Side-chain lessons from a minibinder against a MaoC-like protein

The starting design is a 64-residue minibinder that lays two helices against a MaoC-like domain-containing protein from Nocardiaceae.

Target sequence: MTVQLPEVRLPLTFQRLIMSAGASRDFAPAHIDPDAARAGGAPGAYADVMFVLAMFERCVGEWAGGRGTLQSLDGITLHGFVLAGEDVVVRGVVTQECDTSTTVDLVLVQAADRRAASATAVVRWEGA

Starting binder sequence: SPEYFASVDSKGFKEYLEQYLKDQMKEMKAAGFSKEEIKATIQEHIDTLNRLGFGDVKVDLKLD

In silico complex, binder last:
């Protein structure tokens, strides 16, 4: 039996992309201007790395609640762009459980289950 | 240009993040943000990254 975390789904509209860029104050043209992103080789405007990390943290946090904390994110790989105009879906699968911690493989996907990012999270449980 | 697929190990990704923050500082300076605004923003990101377990991420904030 594979334990799966509740998935996190976010429609990544261009407006939300701009809000994310504003919140991080990362105004690299590729994150705020689809033409600049295309000139750099991307299909369109895309989210920054801080957005990806926040989505992984959110997925773990919604699952762990107040009972555990994200201890680390390891093995982070950015496989492709996280594009405006498509839903972002974050999924997690428990791969190892120890007395005080749990290891989760995380993936961020978009349309057609295209993997845009992945990481391994270690969650430390409170009171351990 | 590929916008930068990170290494799979934490040491390589830490270096990627440090360069990412340095590049953000340059872009904010070009956009007319003050040194104080830039330093506060980058420090906020450093604090977040350290909370997420990426070790002691550091960026030299003394660039003119």
């Amino acid at each position: 039996m594979t334990v799966q975390l509740p998935e996190v789904r976010l429609p990544l509209t261009f407006q939300r992309l701009i809000m994310s860029a504003g919140a991080s104050r990362d105004f690299a043209p590729a994150h705020i201007d689809p033409d600049a992103a295309r000139a750099g080789g991307a299909p369109g405007a895309y989210a920054d790395v801080m957005f990806v990390l926040a989505m992984f943290e959110r997925c773990v946090g919604e699952w762990a609640g107040g009972r555990g904390t994200l201890q680390s994110l390891d093995g982070i790989t950015l496989h492709g762009f996280v594009l405006a105009g498509e839903d972002v879906v974050v999924r997690g699968v428990v791969t190892q459980e120890c007395d005080t911690s749990t290891t989760v493989d995380l993936v961020l996907v978009q349309a057609a289950d295209r993997r845009a990012a992945s990481a391994t999270a270690v969650v430390r449980w409170e009171g351990a | 240009s590929p916008e930068y697929f990170a290494s799979v190990d934490s040491k390589g990704f830490k270096e990627y993040l440090e360069q990412y923050l340095k590049d953000q500082m340059k872009e904010m300076k070009a956009a007319g943000f003050s040194k104080e605004e830039i330093k506060a923003t980058i420090q906020e990101h450093i604090d977040t990254l350290n909370r997420l377990g990426f070790g002691d991420v550091k960026v030299d904030l003394k660039l003119d």

On helix 1, binder Phe13, Tyr16 and Leu17 gather around target Val49, while binder Tyr20 and Gln24 make hydrogen bonds in a polar region comprising target Ser24, Arg25, Asp26 and Asp48. Helix 2 covers target Met50 and Leu53 and pairs binder Arg51 with target Glu57. All structures and binding effects here are model predictions, and experiments might show something different. Each variant is compared with the reference, meaning the best design so far, and every edit is to the binder.

The first variant changes Phe5 to Leu, and predicted affinity stays about the same. In the binder's N-terminal loop, the phenylalanine ring rests on target His79 and Gly80, whereas leucine only grazes target Leu78. Losing that packing appears to cost little in this setting, and the starting design remains the reference.

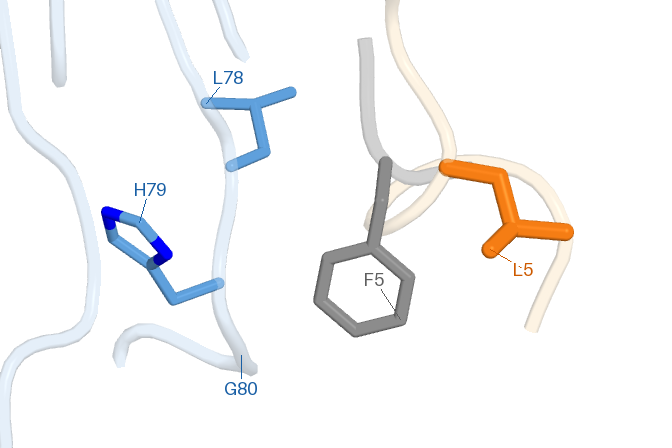
Phe5 to Leu is shown beside target Leu78, His79 and Gly80, with the old side chain gray, the new one orange and target residues blue. Each close-up shows one of several predicted models, with close polar atoms joined by dashes; the description keeps to bonds found in a majority of the models.

Combining Glu3 to Phe, Phe5 to Tyr and Leu17 to Phe gives a variant that underperforms in silico. In the reference, binder Glu3 has no stable partner, Phe5 lies on the target's His79 loop, and Leu17 meets target Val49. The variant cannot be placed reliably on the target. Crowding by the bulkier side chains is possible, but no single edit can be blamed, and none is kept.

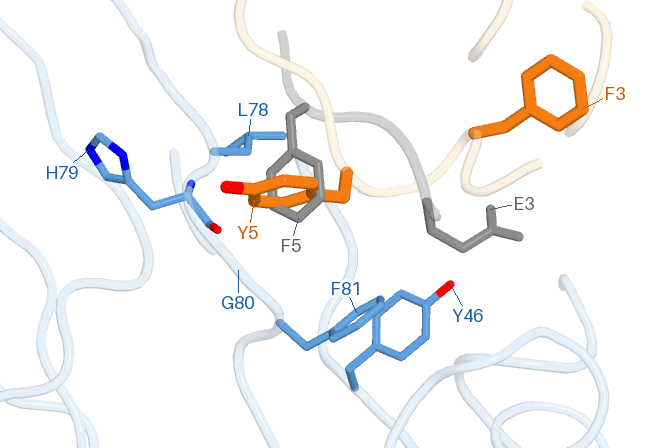
Phe5 to Tyr and Glu3 to Phe are overlaid on the reference pose near target Tyr46, Leu78, His79, Gly80 and Phe81.

With His45 to Lys, on helix 2, the modelled interface improves. Histidine sits against target Ser24 and hydrogen-bonds to its backbone. Lysine preserves this, adds another hydrogen bond to Ser24, touches target Met50 and forms a salt bridge with target Asp48. A long, flexible chain with a positive tip plausibly suits a site where a nonpolar surface adjoins an acid. Elsewhere, target Arg25 gains a salt bridge with binder Glu44 and loses contact with binder Met28. This variant becomes the reference.

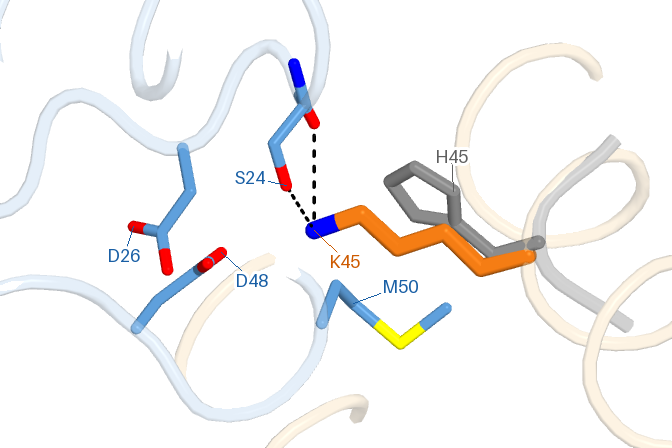
His45 to Lys is shown with target Ser24, Asp26, Asp48 and Met50.

At the same position, Lys45 to Asn makes computed binding go down. No dependable pose emerges, so the new contacts are unknown. Asparagine is neutral and shorter, so it cannot reproduce the salt bridge to target Asp48 and may fall short of the other partners. Lys45 stays.

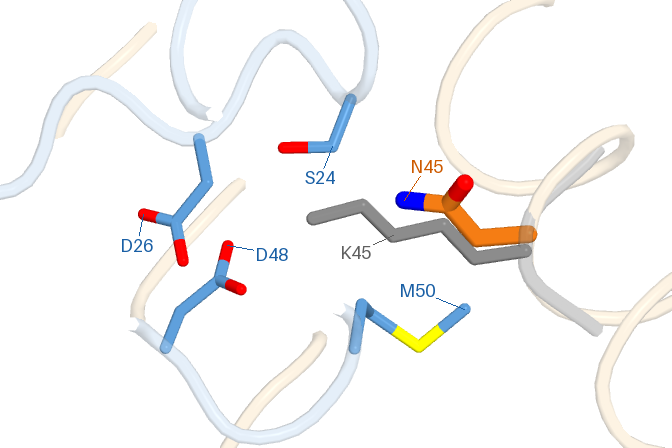
Lys45 to Asn appears among target Ser24, Asp26, Asp48 and Met50.

The pairing of Phe13 to Gln with Gly53 to Tyr scores far below the reference. Binder Phe13 covers target Val49, Ile76 and Leu78, while binder Gly53, in the loop after helix 2, makes no lasting contact. The variant's placement is uncertain. A polar amide may suit that hydrophobic patch poorly, or the loop may need glycine's backbone freedom, and this variant cannot separate the two. Both edits are dropped.

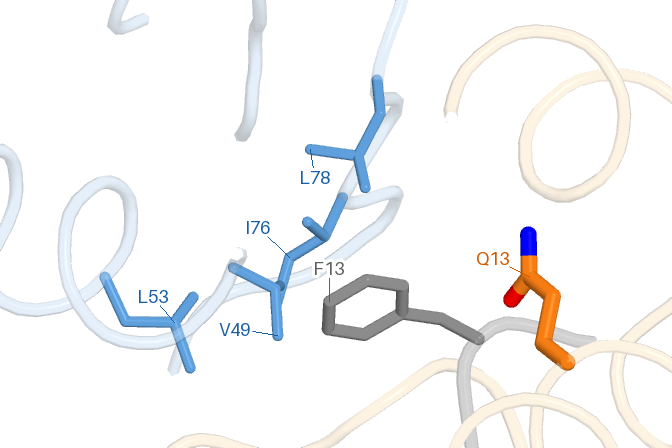
Phe13 to Gln is drawn against target Val49, Leu53, Ile76 and Leu78.

When Ala6 to Glu, Phe13 to Met and Tyr20 to Phe are made together, predicted affinity increases. Binder loop position 6 has no persistent contact before or after. Met13 keeps the packing against target Ile76 and Leu78 but lets go of Val49. Phe20, lacking a hydroxyl, gives up hydrogen bonds to target Asp26 and Asp48, yet its ring lies against both, as well as Val49 and Met50.

Meanwhile, binder Met28 and Phe33 settle against target Arg25, the Glu44 salt bridge disappears, and binder Lys45 loses its extra hydrogen bond to Ser24. The tyrosine's hydrogen bonds seem dispensable in this combination, though the gain cannot be assigned to any one edit. All three are carried forward.

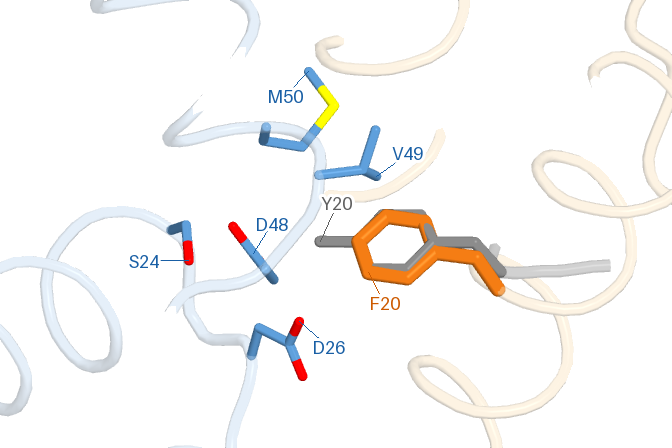
Tyr20 to Phe is shown with target Ser24, Asp26, Asp48, Val49 and Met50.

Changing Tyr4 to Glu leaves computed binding essentially level. Neither side chain holds on to the target from this loop position, which may be why so different a residue is tolerated. The reference keeps Tyr4.

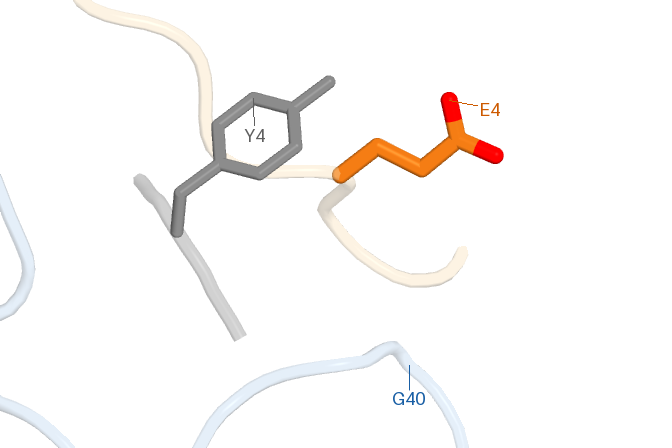
Tyr4 to Glu appears near target Gly40, with the old binder superimposed on the new pose.

After Leu49 to Lys, the modelled interface deteriorates sharply. This helix 2 leucine only brushes target Met50 and Leu53 in the reference, and the variant has no trustworthy pose. Such light contact hardly explains so large a loss. The cost may instead come from putting a charge in nonpolar surroundings or disturbing the binder's own packing. Leu49 is retained.

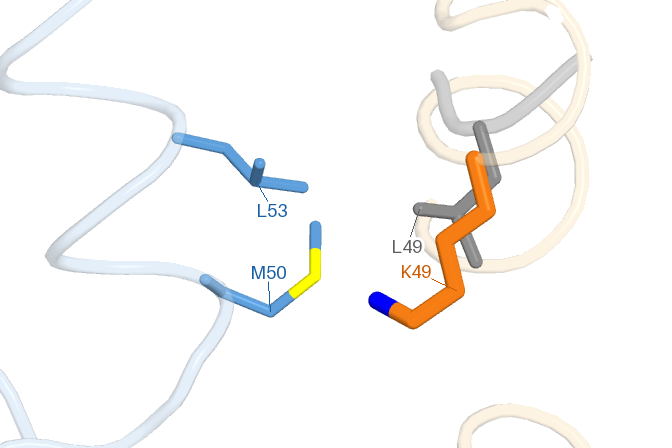
Leu49 to Lys is overlaid on the reference pose beside target Met50 and Leu53.

A variant carrying Ser10 to Lys and Gln24 to Arg underperforms by a wide margin in silico. Both sit on helix 1. Binder Ser10 lies against target Gly75 and shares a backbone hydrogen bond with Ile76, while binder Gln24 hydrogen-bonds to the backbone of target Ser24 and Arg25. Long, positive side chains might disrupt either close approach, but the variant's pose is too uncertain to tell. Neither edit is adopted.

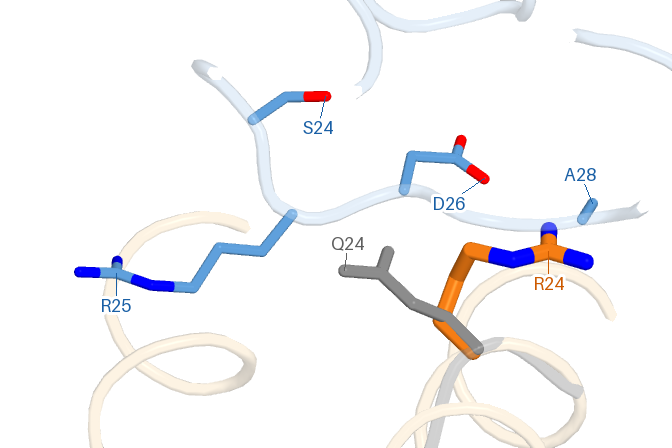
Gln24 to Arg is drawn with target Ser24, Arg25, Asp26 and Ala28.

With Glu37 to Arg, predicted affinity decreases steeply. The glutamate, on helix 2, makes only glancing contact with target Arg25, and the variant cannot be positioned with confidence. Reversing the charge could turn attraction to that arginine into repulsion, since charges interact without tight packing, but this is an inference. Glu37 stays.

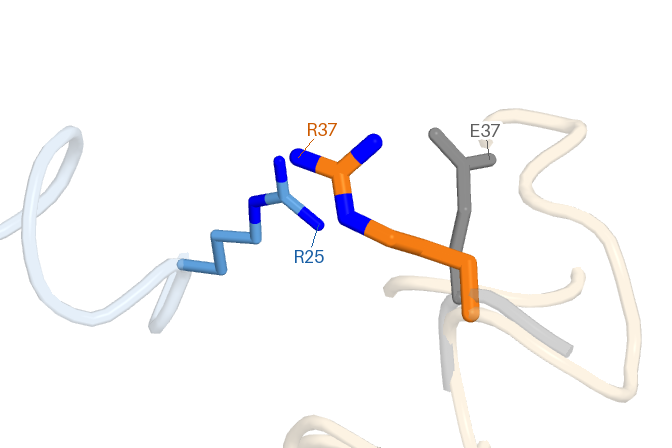
Glu37 to Arg is superimposed on the reference pose near target Arg25.

At the binder's N-terminus, Ser1 to Glu scores below the reference. Neither residue has a stable contact with the target, so the contacts offer no explanation. The edit is discarded.

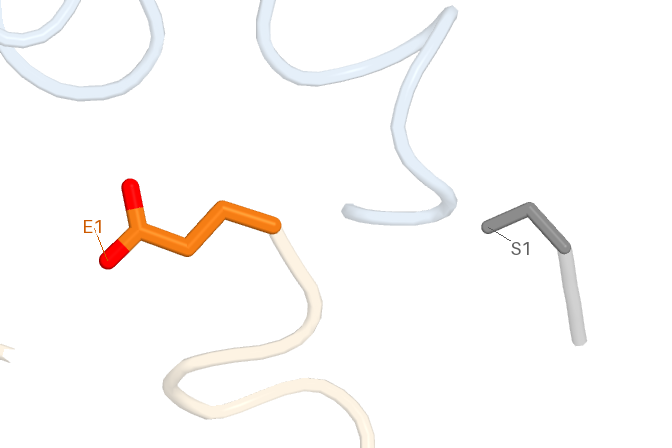
Ser1 to Glu is shown with the old binder overlaid on the new pose and no target residue close enough to draw.

Changing Ser7 to Arg brings no clear change in predicted affinity. The loop serine skims target Leu78 and His79. Arginine packs against target Leu78 and Phe81 and makes a backbone hydrogen bond with Leu78, which binder Val8 now touches too. However, binder Phe5 loses its hold on target Leu78, His79 and Gly80. The gains and losses seem to cancel, and the reference is unchanged.

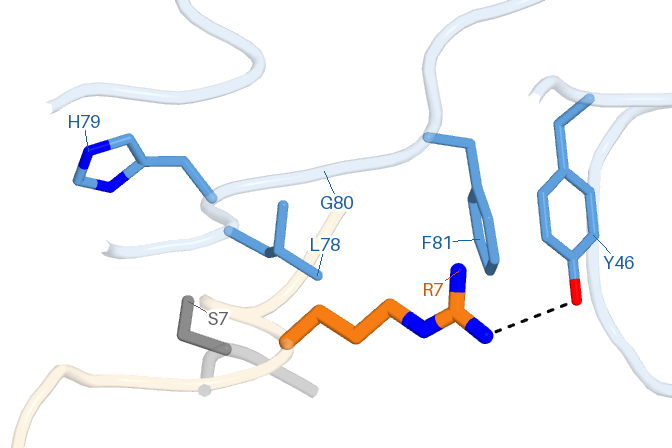
Ser7 to Arg appears with target Tyr46, Leu78, His79, Gly80 and Phe81.

Changing Ser7 to Glu makes computed binding go up. Where serine scarcely reaches the target, glutamate lies against target Thr77 and His79 and hydrogen-bonds to the histidine. A carboxylate is a good acceptor for a histidine ring's NH, and here it arrives without displacing binder Phe5, which may explain the difference from arginine. Glu7 joins the reference.

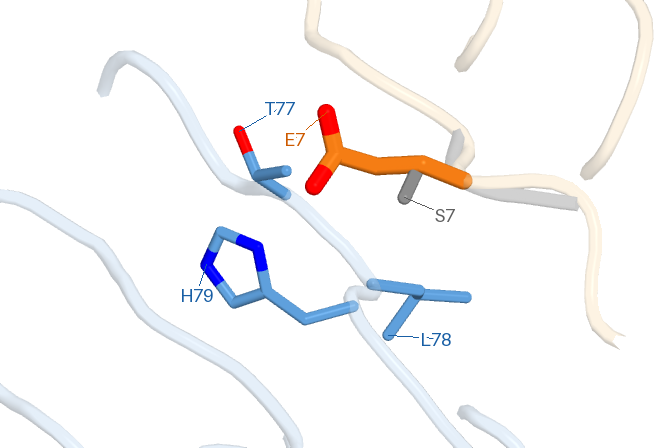
Ser7 to Glu is shown beside target Thr77, Leu78 and His79.

Together, Ala31 to Leu and Phe54 to Met outperform the reference in silico. On helix 1, alanine has no regular partner, but the longer leucine reaches target Phe27. In the loop after helix 2, methionine keeps the phenylalanine's contact with target Ile76 and trades target Leu53 for Leu73. Extra cover for an aromatic ring, the fit of a flexible nonpolar chain, or both could account for the gain. Both edits are carried forward.

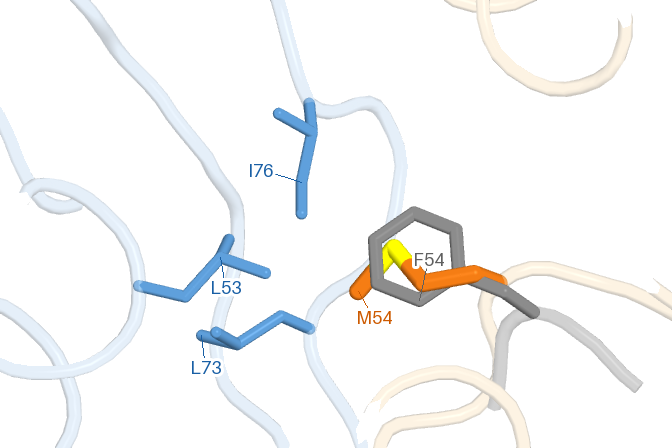
Phe54 to Met is drawn against target Leu53, Leu73 and Ile76.

The modelled interface deteriorates with Phe5 to Pro. In this reference the ring spans target Leu78, His79, Gly80 and Phe81, whereas proline only just reaches His79. Binder Phe20 also loses contact with target Asp26. Since leucine is tolerated here in the starting design, lost packing may not be the whole story: proline may constrain the loop, or the ring may matter more in this background. Phe5 is kept.

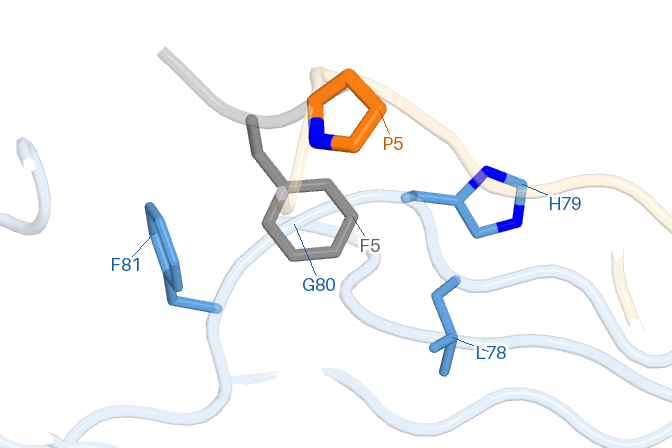
Phe5 to Pro appears beside target Leu78, His79, Gly80 and Phe81.

A variant with Glu3 to Gln and Tyr4 to Glu scores on a par with the reference. Binder position 3 exchanges packing against target Pro43 for a backbone hydrogen bond with target Gly41. Position 4 goes from grazing target Gly41 and Phe81 to grazing only Phe81, and binder Phe20 loses touch with target Asp26. These shifts appear to have little net effect, and neither edit is kept.

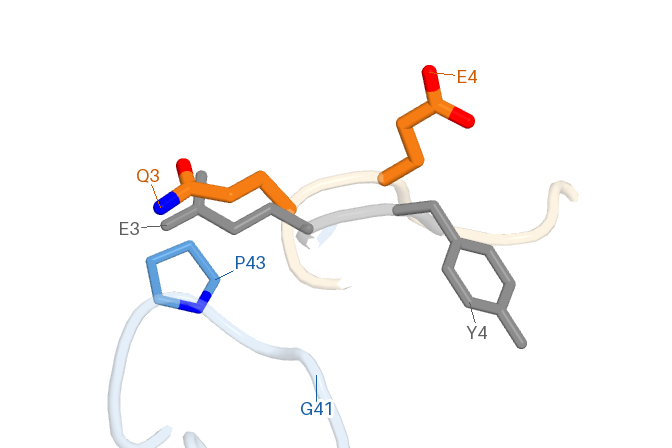
Glu3 to Gln and Tyr4 to Glu are shown near target Gly41 and Pro43.

The best design overall carries Ala6 to Glu, Ser7 to Glu, Phe13 to Met, Tyr20 to Phe, Ala31 to Leu, His45 to Lys and Phe54 to Met. It scores far above the starting design in silico, and its interface is predicted with confidence.

Final binder sequence: SPEYFEEVDSKGMKEYLEQFLKDQMKEMKALGFSKEEIKATIQEKIDTLNRLGMGDVKVDLKLD

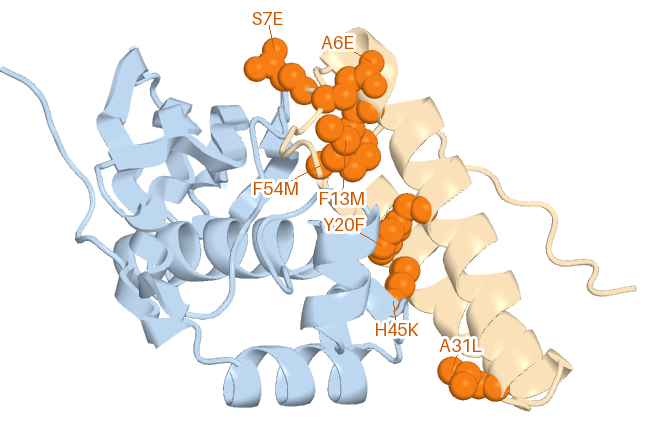
The whole final complex shows the target in pale blue and the binder in pale orange, with side chains that differ from the start as orange spheres.

Against this target, the predictions favor a nonpolar center. Binder Met13, Tyr16, Leu17 and Phe20 cover target Val49, Met50, Ile76 and Leu78, while binder Leu49, Leu52 and Met54 extend that cover to target Leu53 and Leu73. At the edges, binder Leu31 and Phe33 meet target Phe27, and binder Phe5 rests on the target's His79 loop. The new residues at 6, 13, 20, 31 and 54 are supported only as parts of combined edits.

Around that center, the predictions favor well-placed polar groups. The clearest cases, each isolated by a single edit, are binder Glu7 beside target His79 and binder Lys45 beside target Ser24 and Met50, although the lysine's salt bridge to target Asp48 is absent from the final model. Binder Gln24 still bonds to the backbone of target Arg25, and binder Arg51, never varied, pairs with target Glu57.

The predictions argue against lysine at binder position 49, arginine at 37, asparagine at 45, proline at 5 and, for unclear reasons, glutamate at 1. Glutamine at 13, tyrosine at 53, long positive side chains at 10 and 24, and the aromatic replacements at 3, 5 and 17 are also suspect, though each is tested only alongside other edits.